# Side-chain replacements in an antibody against 2-C-methyl-D-erythritol 2,4-cyclodiphosphate synthase

The surface covered by the starting antibody Fv combined helical faces of a bacterial 2-C-methyl-D-erythritol 2,4-cyclodiphosphate synthase with neighbouring strands and loops, mixing hydrophobic and charged side chains. All structures and binding outcomes described here were predicted by computation, and none came from an assay.

Target: MRVGLGYDIHRLVTGRKLVLGGVEIPFEKGLDGHSDADVLVHAVCDAVLGAAGMDDIGAHFPETDDRFRDIRSLLLLEEVRNMISGKGFAVINIDATVIAQAPRLGSYREAMEKNIAGALSITSSLVNVKFTTNEKLGPVGTGEGIAAMGIAMVESV

Starting antibody: VH: EVQLLESGGGLVQPGGSLRLSCAASGFDLSEFHLAWVRQAPGKGLEWVSRILRYTGSIHYADSVKGRFTISRDNSKNTLYLQMNSLRAEDTAVYYCAGNLYYYVRVGGKIKEKLSEHWGQGTLVTVSS VL: DIQMTQSPSSLSASVGDRVTITCRASQSIYNRLAWYQQKPGKAPKLLIYKASSLQTGVPSRFSGSGSGTEFSLTISGLQPDDFATYYCQQRSVFAWTFGQGTKVEIK

Computed backbone of the complex, before any changes:
């Protein structure tokens, strides 16, 4: 059994769609990035890669590669599953937290968990997505960005 | 039993359109990655398009991009391929296929296995 | 898209022979390679997935090996039922491209 940790943060900007856990969320701003900037999925990617000892998402999917422009980050998560499968690992479970002052995200939790589980080929009961504010503190608390953390457990196959 | 059944093939003139259907039975279509694969007479297999289960993300082969549209209707458990601006080189048997990787435990070890199903194919002939 | 180069394009063999077909990917596909058997007028039949995993119901004389960019399908002790065309396929998150095929014929 091996454990990995992921963390990601993206700036909220006007003119972008807000995508978290593969769910498009109605909001006045979205996250800035080369992909769909799905900060939750990126944190999960890093957690899974970390558990397998395979660096992080940036090492495998550089921002400079035009193939990944506006790509859905759940595609990247499926590719991460393919990578760790090739190295002899399977994902056991995911625990994640999204840190956002706004919008409220709780009603999207089940859809996010289903999407992440689907990309990883595990049942949705093995994915837990939680939400918290940053208590109006710092860049996340003042609405400048959204952050996410993820923990992944993997097992040798 | 999981089964896939293609329909909608036939003879069509160059420049015409045709819509293929692939009806799934014995499983929820939304749980599988889905693809169209074609084979021209006497030629090899050519991947045409795929749609992913969890995102609905779509990708096309360069040879059909801009002319073909893959879609699914989960309420009818059916995959579609809309083919527009057809050319003679689109003449082929068209197969639909579905695949799902899943985990099982065998003797305390986790294994990744594949469930994969193919239809019987439907012939599309593009000729004037 | 990732190009798959399969060789040879055809071969002639006798019952009992050992044959090997190779497949090269234009970039690493890790272990996401499948092997198919196809007979005239039939849909392709999956033999091997994840480069080396034998699909349920496929005889053990079929085996796959390789990772990264180089892969092989081996048939040990060729049977009359094995005269067919064989394809490799890669499955990236983008395209699911096939090799050109290898026809295995009776000598």
């Amino acid at each position: 059994m091996r454990v990995g940790l992921g963390y990601d943060i993206h700036r909220l900007v006007t003119g972008r769609k807000l995508v978290l856990g593969g769910v498009e969320i109605p909001f006045e701003k979205g996250l800035d990035g080369h992909s769909d900037a799905d900060v939750l999925v990126h944190a999960v990617c890093d957690a899974v890669l970390g558990a397998a000892g395979m660096d992080d998402i940036g090492a495998h999917f550089p921002e400079t590669d035009d193939r990944f422009r506006d790509i859905r980050s759940l595609l990247l998560l499926e590719e991460v599953r393919n990578m760790i499968s090739g190295k002899g690992f399977a994902v056991i479970n995911i625990d994640a937290t999204v840190i956002a002052q706004a919008p409220r995200l709780g009603s999207y939790r089940e859809a996010m968990e289903k999407n992440i589980a689907g990309a990883l080929s595990i049942t949705s009961s093995l994915v837990n997505v939680k939400f918290t504010t940053n208590e109006k503190l710092g860049p996340v608390g003042t609405g400048e960005g959204i952050a996410a953390m993820g923990i992944a457990m993997v097992e040798s196959v | 039993e999981v089964q896939l059944l293609e329909s909608g093939g036939g003879l069509v003139q160059p420049g015409g359109s045709l819509r293929l259907s692939c009806a799934a039975s014995g499983f929820d279509l939304s749980e599988f990655h889905l693809a169209w694969v074609r084979q021209a007479p006497g030629k090899g297999l050519e991947w045409v398009s795929r749609i992913l289960r969890y995102t609905g993300s779509i990708h096309y082969a360069d040879s059909v991009k801009g002319r073909f549209t893959i879609s699914r209707d989960n309420s009818k458990n059916t995959l579609y391929l809309q083919m527009n601006s057809l050319r003679a080189e689109d003449t082929a048997v068209y197969y639909c296929a579905g695949n799902l990787y899943y985990y099982v435990r065998v003797g305390g070890k986790i294994k990744e296995k594949l469930s994969e199903h193919w239809g019987q194919g439907t012939l599309v002939t593009v000729s004037s | 898209d990732i190009q798959m180069t399969q060789s040879p394009s055809s071969l002639s063999a006798s019952v009992g022979d050992r044959v090997t077909i190779t497949c090269r990917a234009s970039q690493s596909i890790y272990n996401r390679l499948a092997w198919y058997q196809q007979k005239p007028g039939k849909a392709p039949k999956l033999l091997i997935y994840k480069a080396s995993s034998l699909q349920t119901g496929v005889p053990s004389r079929f085996s796959g090996s390789g990772s990264g960019t180089e892969f092989s399908l081996t048939i040990s002790g060729l049977q009359p039922d094995d005269f067919a065309t064989y394809y490799c396929q890669q499955r990236s998150v983008f395209a699911w491209t096939f090799g050109q095929g290898t026809k295995v014929e009776i000598k």

The prefixes H: and L: mark the antibody's heavy and light chains, each numbered sequentially, and unprefixed residues belong to the target. Each variant was compared with its parent, the best design up to that point.

## 1. H:L52K/H:Y54L/H:R105N

H:L52K/H:Y54L/H:R105N yielded a binder predicted to grip the target less firmly than the parent, which was kept. In CDR-H2, H:L52 had grazed L75 and E78, while H:Y54 had packed against L74, E78, G118 and A119 and hydrogen-bonded to E78. In CDR-H3, H:R105 had formed a salt bridge with E155. The variant could not be placed reliably, and the loss could not be assigned to one replacement.

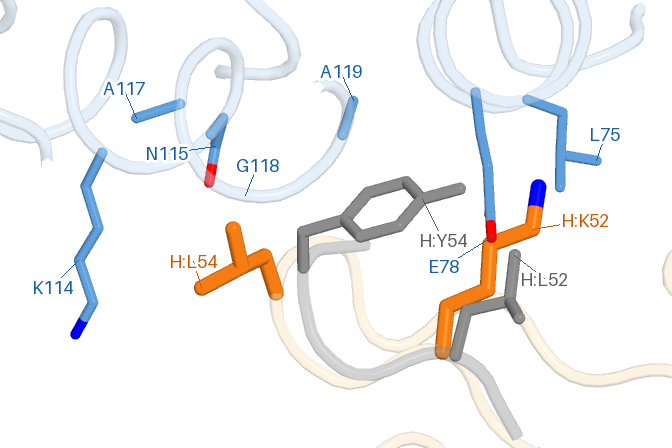
H:Y54L and H:L52K laid onto the parent's pose near L75, E78, G118 and A119, with old side chains gray, new ones orange and target residues blue. In every panel, a dashed line is a polar contact in that particular model; the text counts only contacts that most of the models share.

## 2. H:T55A/H:I110F/L:R32T

The computed effect of H:T55A/H:I110F/L:R32T on binding was favorable, and this variant became the parent. H:F110 in CDR-H3 retained the isoleucine's contacts with A90, E155 and V157 and also reached I92. In CDR-L1, L:T32 still lay against N82, giving up the arginine's hydrogen bond but removing a positive charge from beside R81. H:A55 lost the threonine's packing on L74, while H:Y54 gained L75. Relieved repulsion and wider hydrophobic contact were both plausible causes.

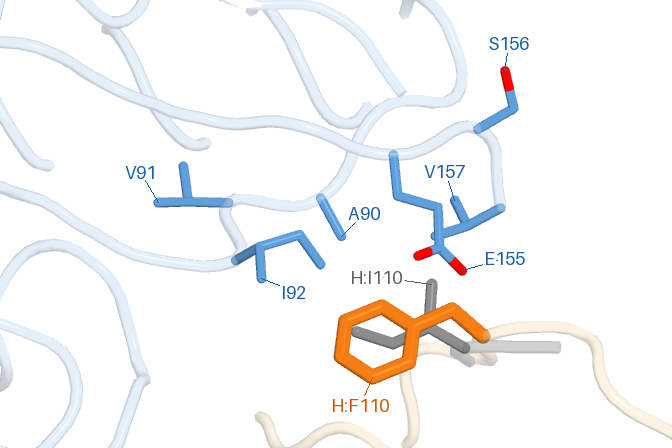
H:I110F beside A90, I92, E155 and V157.

## 3. H:A55S

For the H:A55S variant, predicted binding deteriorated, and alanine was retained. Its methyl group had lightly touched R72 and N115, whereas serine made no persistent contact, and neighbouring H:Y54 lost L75. The added hydroxyl may have found no partner to compensate for shedding water.

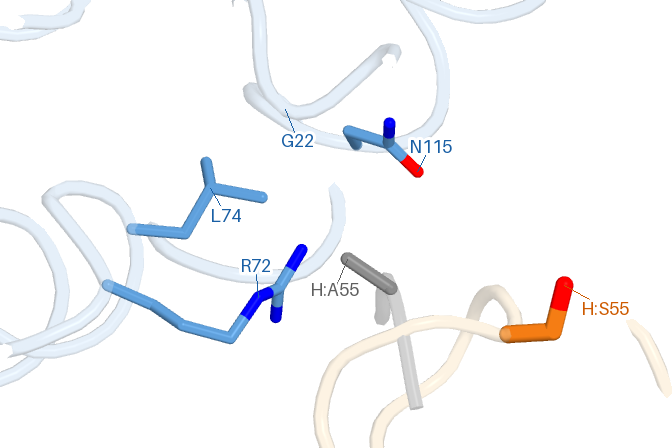
H:A55S with R72, L74 and N115.

## 4. H:S57K

According to the prediction, the H:S57K variant bound far worse than the parent and was discarded. The small CDR-H2 serine had only brushed R72 and L75, and with lysine no dependable pose emerged. A long, positive side chain may have been crowded here or repelled by R72.

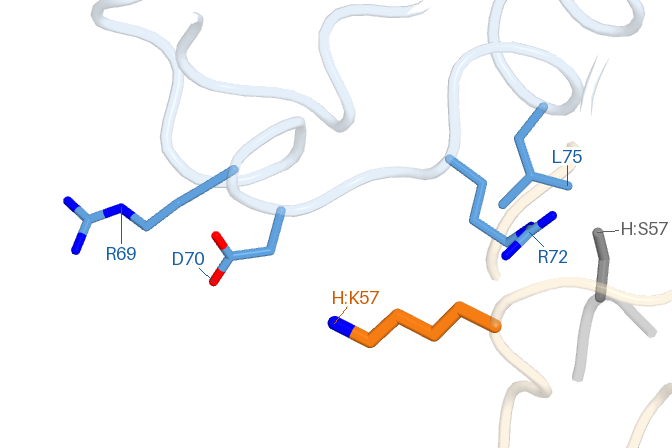
H:S57K laid onto the parent's pose near R72 and L75.

## 5. H:Y54F/H:A55K/L:S92Y

Owing to H:Y54F/H:A55K/L:S92Y, the modelled complex weakened, so the parent stood. Without the hydroxyl, H:F54 hydrogen-bonded to E78 through its backbone and no longer packed against L74 or L75. H:K55 made only glancing contacts, including one with the like-charged R72. In CDR-L3, where serine had skimmed E79, L:Y92 hydrogen-bonded to H60 and rested on M83. The pose also shifted, further obscuring the individual effects.

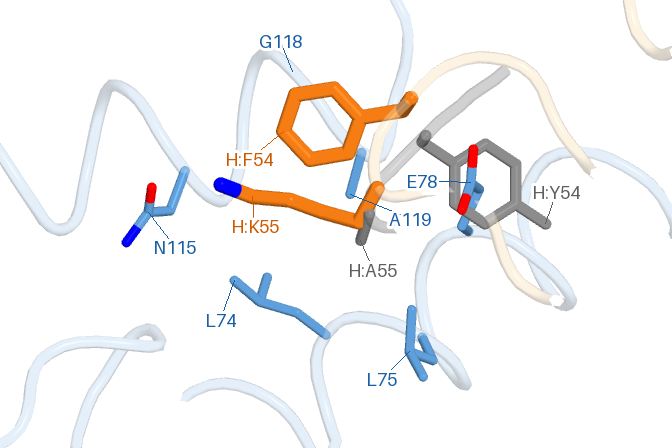
H:Y54F and H:A55K near L74, L75, E78 and N115, with the parent laid onto the new pose.

## 6. H:Y54L

H:Y54L was predicted to be strongly unfavorable for binding and was not adopted. Tyrosine had bridged two helices, touching L74, L75 and E78 on one and N115, G118 and A119 on the other. Leucine gave no credible pose, suggesting that hydrophobicity could not substitute for the flat ring and its hydrogen bond to E78.

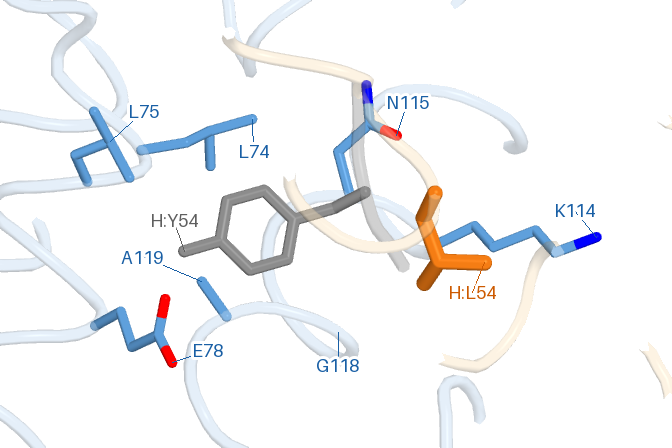
H:Y54L among L74, L75, E78, N115, G118 and A119.

## 7. L:F94K

L:F94K yielded a binder expected to hold the target less firmly than the parent, which remained in place. The CDR-L3 phenylalanine had packed against F68 and I71. The variant adopted a different pose, with lysine close to the positive R81. Exchanging a hydrophobic contact for repulsion probably contributed.

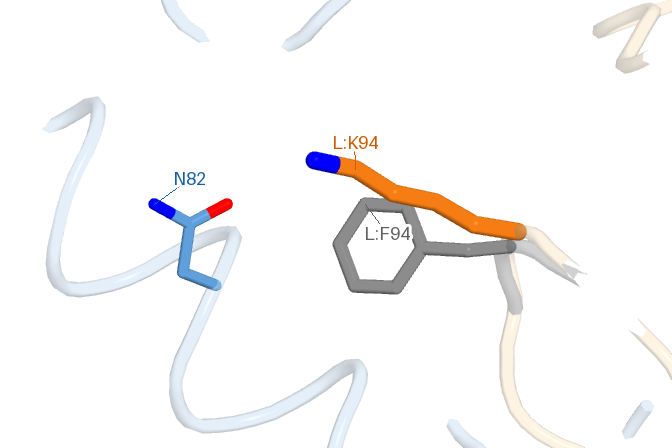
L:F94K with N82, the parent being laid onto the new pose.

## 8. H:Y54Q

The computed effect of H:Y54Q was highly unfavorable, and tyrosine was again retained. Glutamine could in principle have donated a hydrogen bond to E78, but no reliable pose was obtained. Polarity without the ring's broad contact across both helices appeared insufficient.

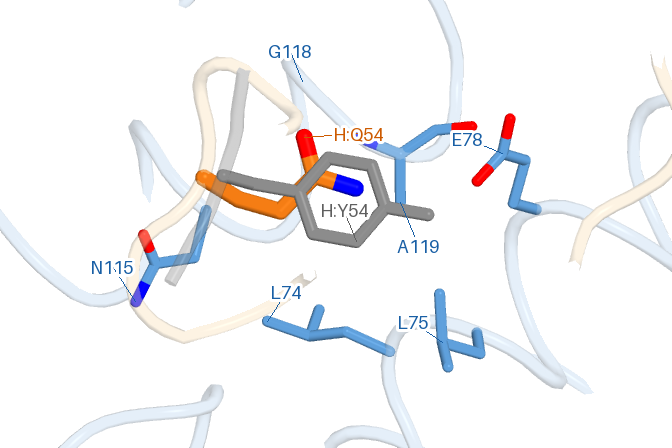
H:Y54Q with L74, L75, E78, N115, G118 and A119.

## 9. H:Y54A/H:S57G/L:Y30G

For the H:Y54A/H:S57G/L:Y30G variant, predicted binding deteriorated sharply, and the parent was kept. The replacements removed the ring spanning the helices, the serine near R72 and L75, and the CDR-L1 tyrosine lying against E79 and M83. The antibody could not be positioned with confidence. This agreed with the earlier H:Y54 variants, although the glycines were not tested separately.

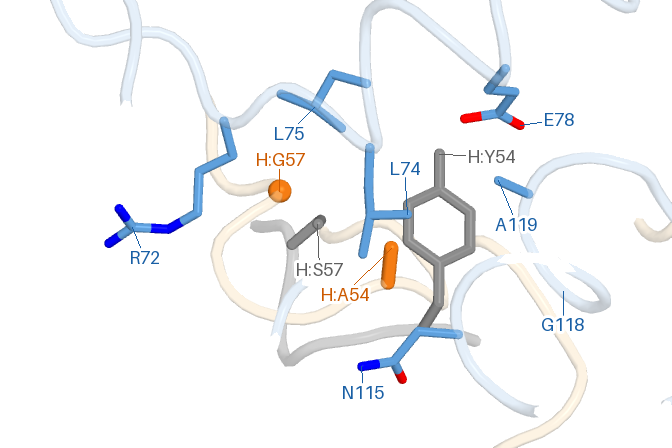
H:Y54A and H:S57G near R72, L74, L75 and E78.

## 10. H:F110L

According to the prediction, the H:F110L variant bound better than the parent and succeeded it. Leucine kept the packing against A90 and E155, lost that against I92 and V157, and added a backbone hydrogen bond to E155. The smaller side chain may have let the loop settle against the strand, and an aromatic ring appeared unnecessary here.

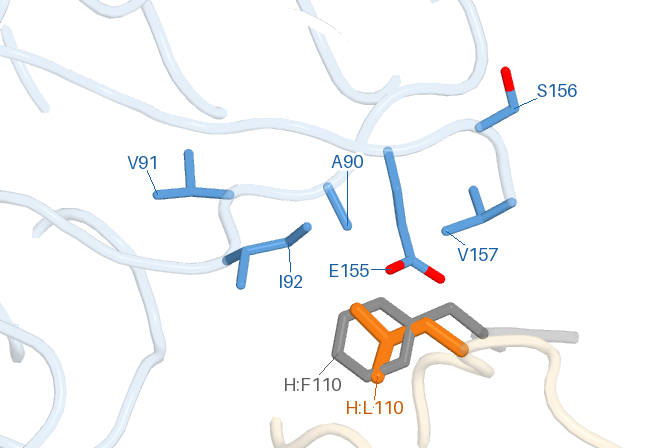
H:F110L beside A90, I92, E155 and V157.

## 11. L:S92F

Owing to L:S92F, the modelled complex strengthened, and the replacement was carried forward. Serine had made no lasting contact, whereas phenylalanine packed against F61, F68 and E79, probably covering unused hydrophobic surface. Elsewhere, the H:A55 backbone gained a hydrogen bond to N115 and H:Y101 met R81, although L:V93 lost contact with E78.

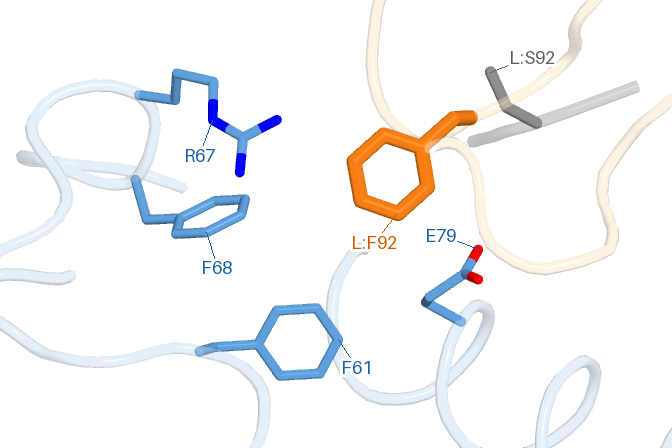
L:S92F with F61, R67, F68 and E79.

## 12. H:Y103F/L:T32Q

H:Y103F/L:T32Q was predicted to be favorable for binding and gave the next parent. In CDR-H3, tyrosine had packed only against A90, while phenylalanine also reached I92 and I122, a nonpolar setting suited to a ring without a hydroxyl. L:Q32 stayed against N82 and added a hydrogen bond to S85, as H:E112 lost its own. The pose shifted: H:H33 left E78 to hydrogen-bond with S121 and the G118 backbone, and H:R50 formed a salt bridge with E78. Neither replacement could be credited alone.

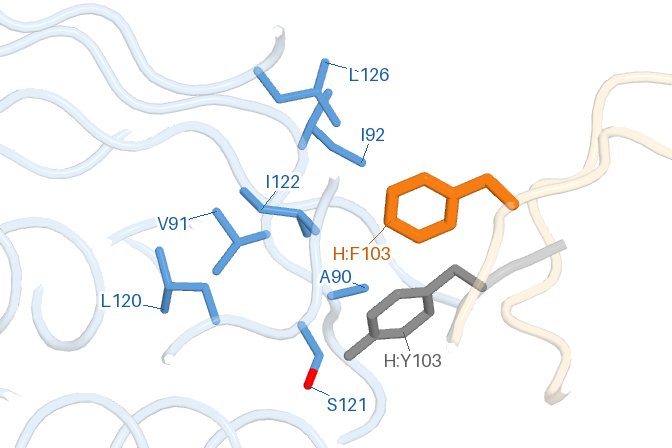
H:Y103F among A90, I92, S121 and I122.

## 13. H:E112N

H:E112N yielded a binder predicted to grip far less firmly than the parent, and it was set aside. The CDR-H3 glutamate had formed a salt bridge with R81, but the shorter, neutral asparagine found no steady partner. H:Y101 also lost R81, and contacts of H:H33 with G118 and L:F92 with M83 disappeared. The charge pair therefore seemed to support the wider interface.

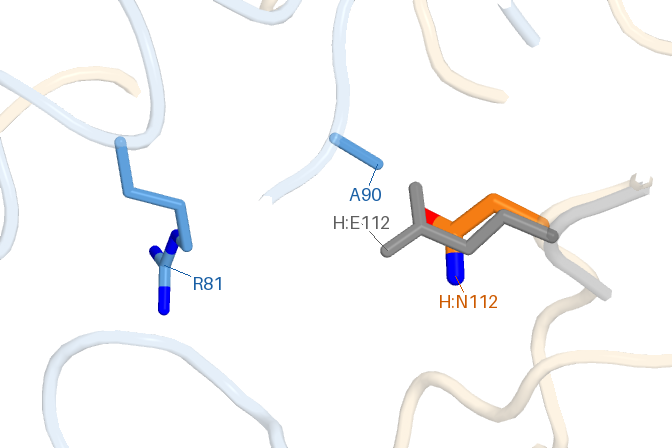
H:E112N with R81 and A90.

## 14. H:R53F/L:V93K

The computed effect of H:R53F/L:V93K was unfavorable, leaving the parent unchanged. In CDR-H2, phenylalanine preserved the packing against G118 but could not reproduce the arginine's hydrogen bond to the I122 backbone. In CDR-L3, valine had touched E78 and E79, whereas lysine touched only E79 and formed no salt bridge. H:H33 lost S121 and H:F103 lost I122, suggesting a looser hold on that loop, though either replacement could have been responsible.

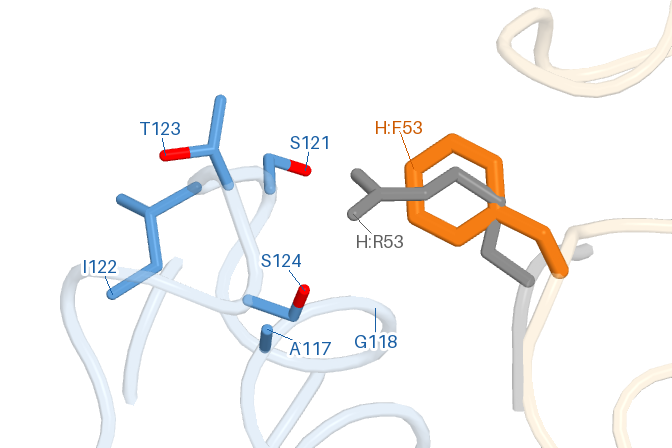
H:R53F near G118, S121 and I122.

## 15. L:R91K

For the L:R91K variant, predicted binding persisted essentially unchanged, and the parent was retained. Both side chains were positive and made only marginal contact with N82, so this CDR-L3 position plausibly tolerated the exchange. The loss of packing between H:Y101 and S121, and between L:F94 and I71, had little apparent effect.

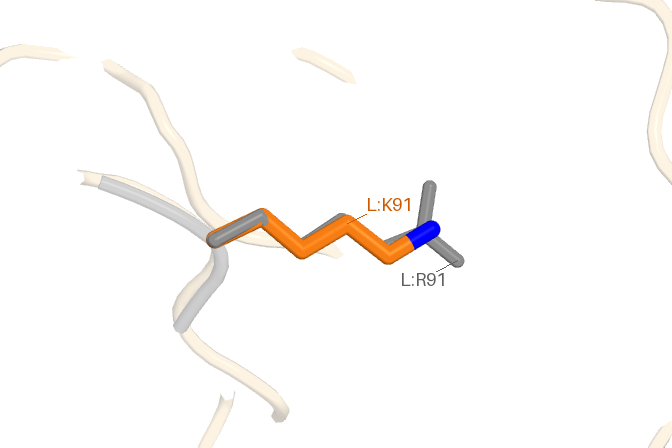
L:R91K, with no target residue close enough to be drawn.

## The resulting design and the target's preferences

The best design was variant 12, which carried H:T55A/H:Y103F/H:I110L/L:R32Q/L:S92F relative to the start. It was predicted to bind far better than the starting antibody, with a confidently modelled interface.

Final antibody: VH: EVQLLESGGGLVQPGGSLRLSCAASGFDLSEFHLAWVRQAPGKGLEWVSRILRYAGSIHYADSVKGRFTISRDNSKNTLYLQMNSLRAEDTAVYYCAGNLYYFVRVGGKLKEKLSEHWGQGTLVTVSS VL: DIQMTQSPSSLSASVGDRVTITCRASQSIYNQLAWYQQKPGKAPKLLIYKASSLQTGVPSRFSGSGSGTEFSLTISGLQPDDFATYYCQQRFVFAWTFGQGTKVEIK

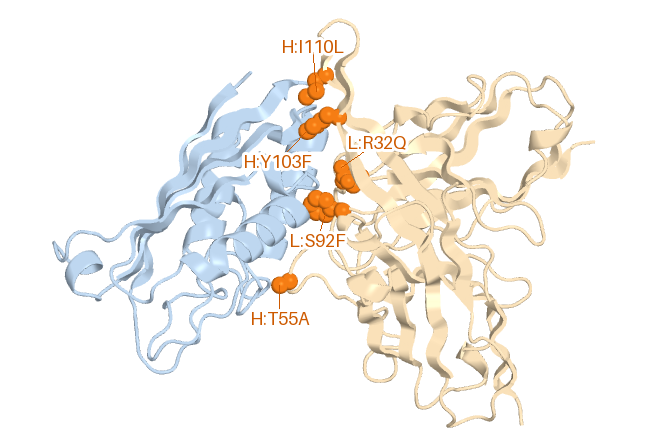
The final complex, with the target pale blue, the antibody pale orange and side chains differing from the start shown as orange spheres.

The predictions most clearly favored tyrosine at H:54, spanning two helices and hydrogen-bonding to E78, and glutamate at H:112, paired with R81. They also favored phenylalanine at L:92 and L:94 against hydrophobic surface, leucine at H:110 beside E155, and alanine over serine at H:55. Support for phenylalanine at H:103, neutral glutamine at L:32 and arginine at H:53 came only from combined replacements. The final model also paired H:R50 with E78 and H:R105 with E155, although neither was tested alone.

The predictions argued against removing the H:54 ring, neutralizing H:112, or introducing lysine at H:57, beside R72, or at L:94. Overall, they favored hydrophobic side chains fitted to each patch, with charges placed opposite complementary ones.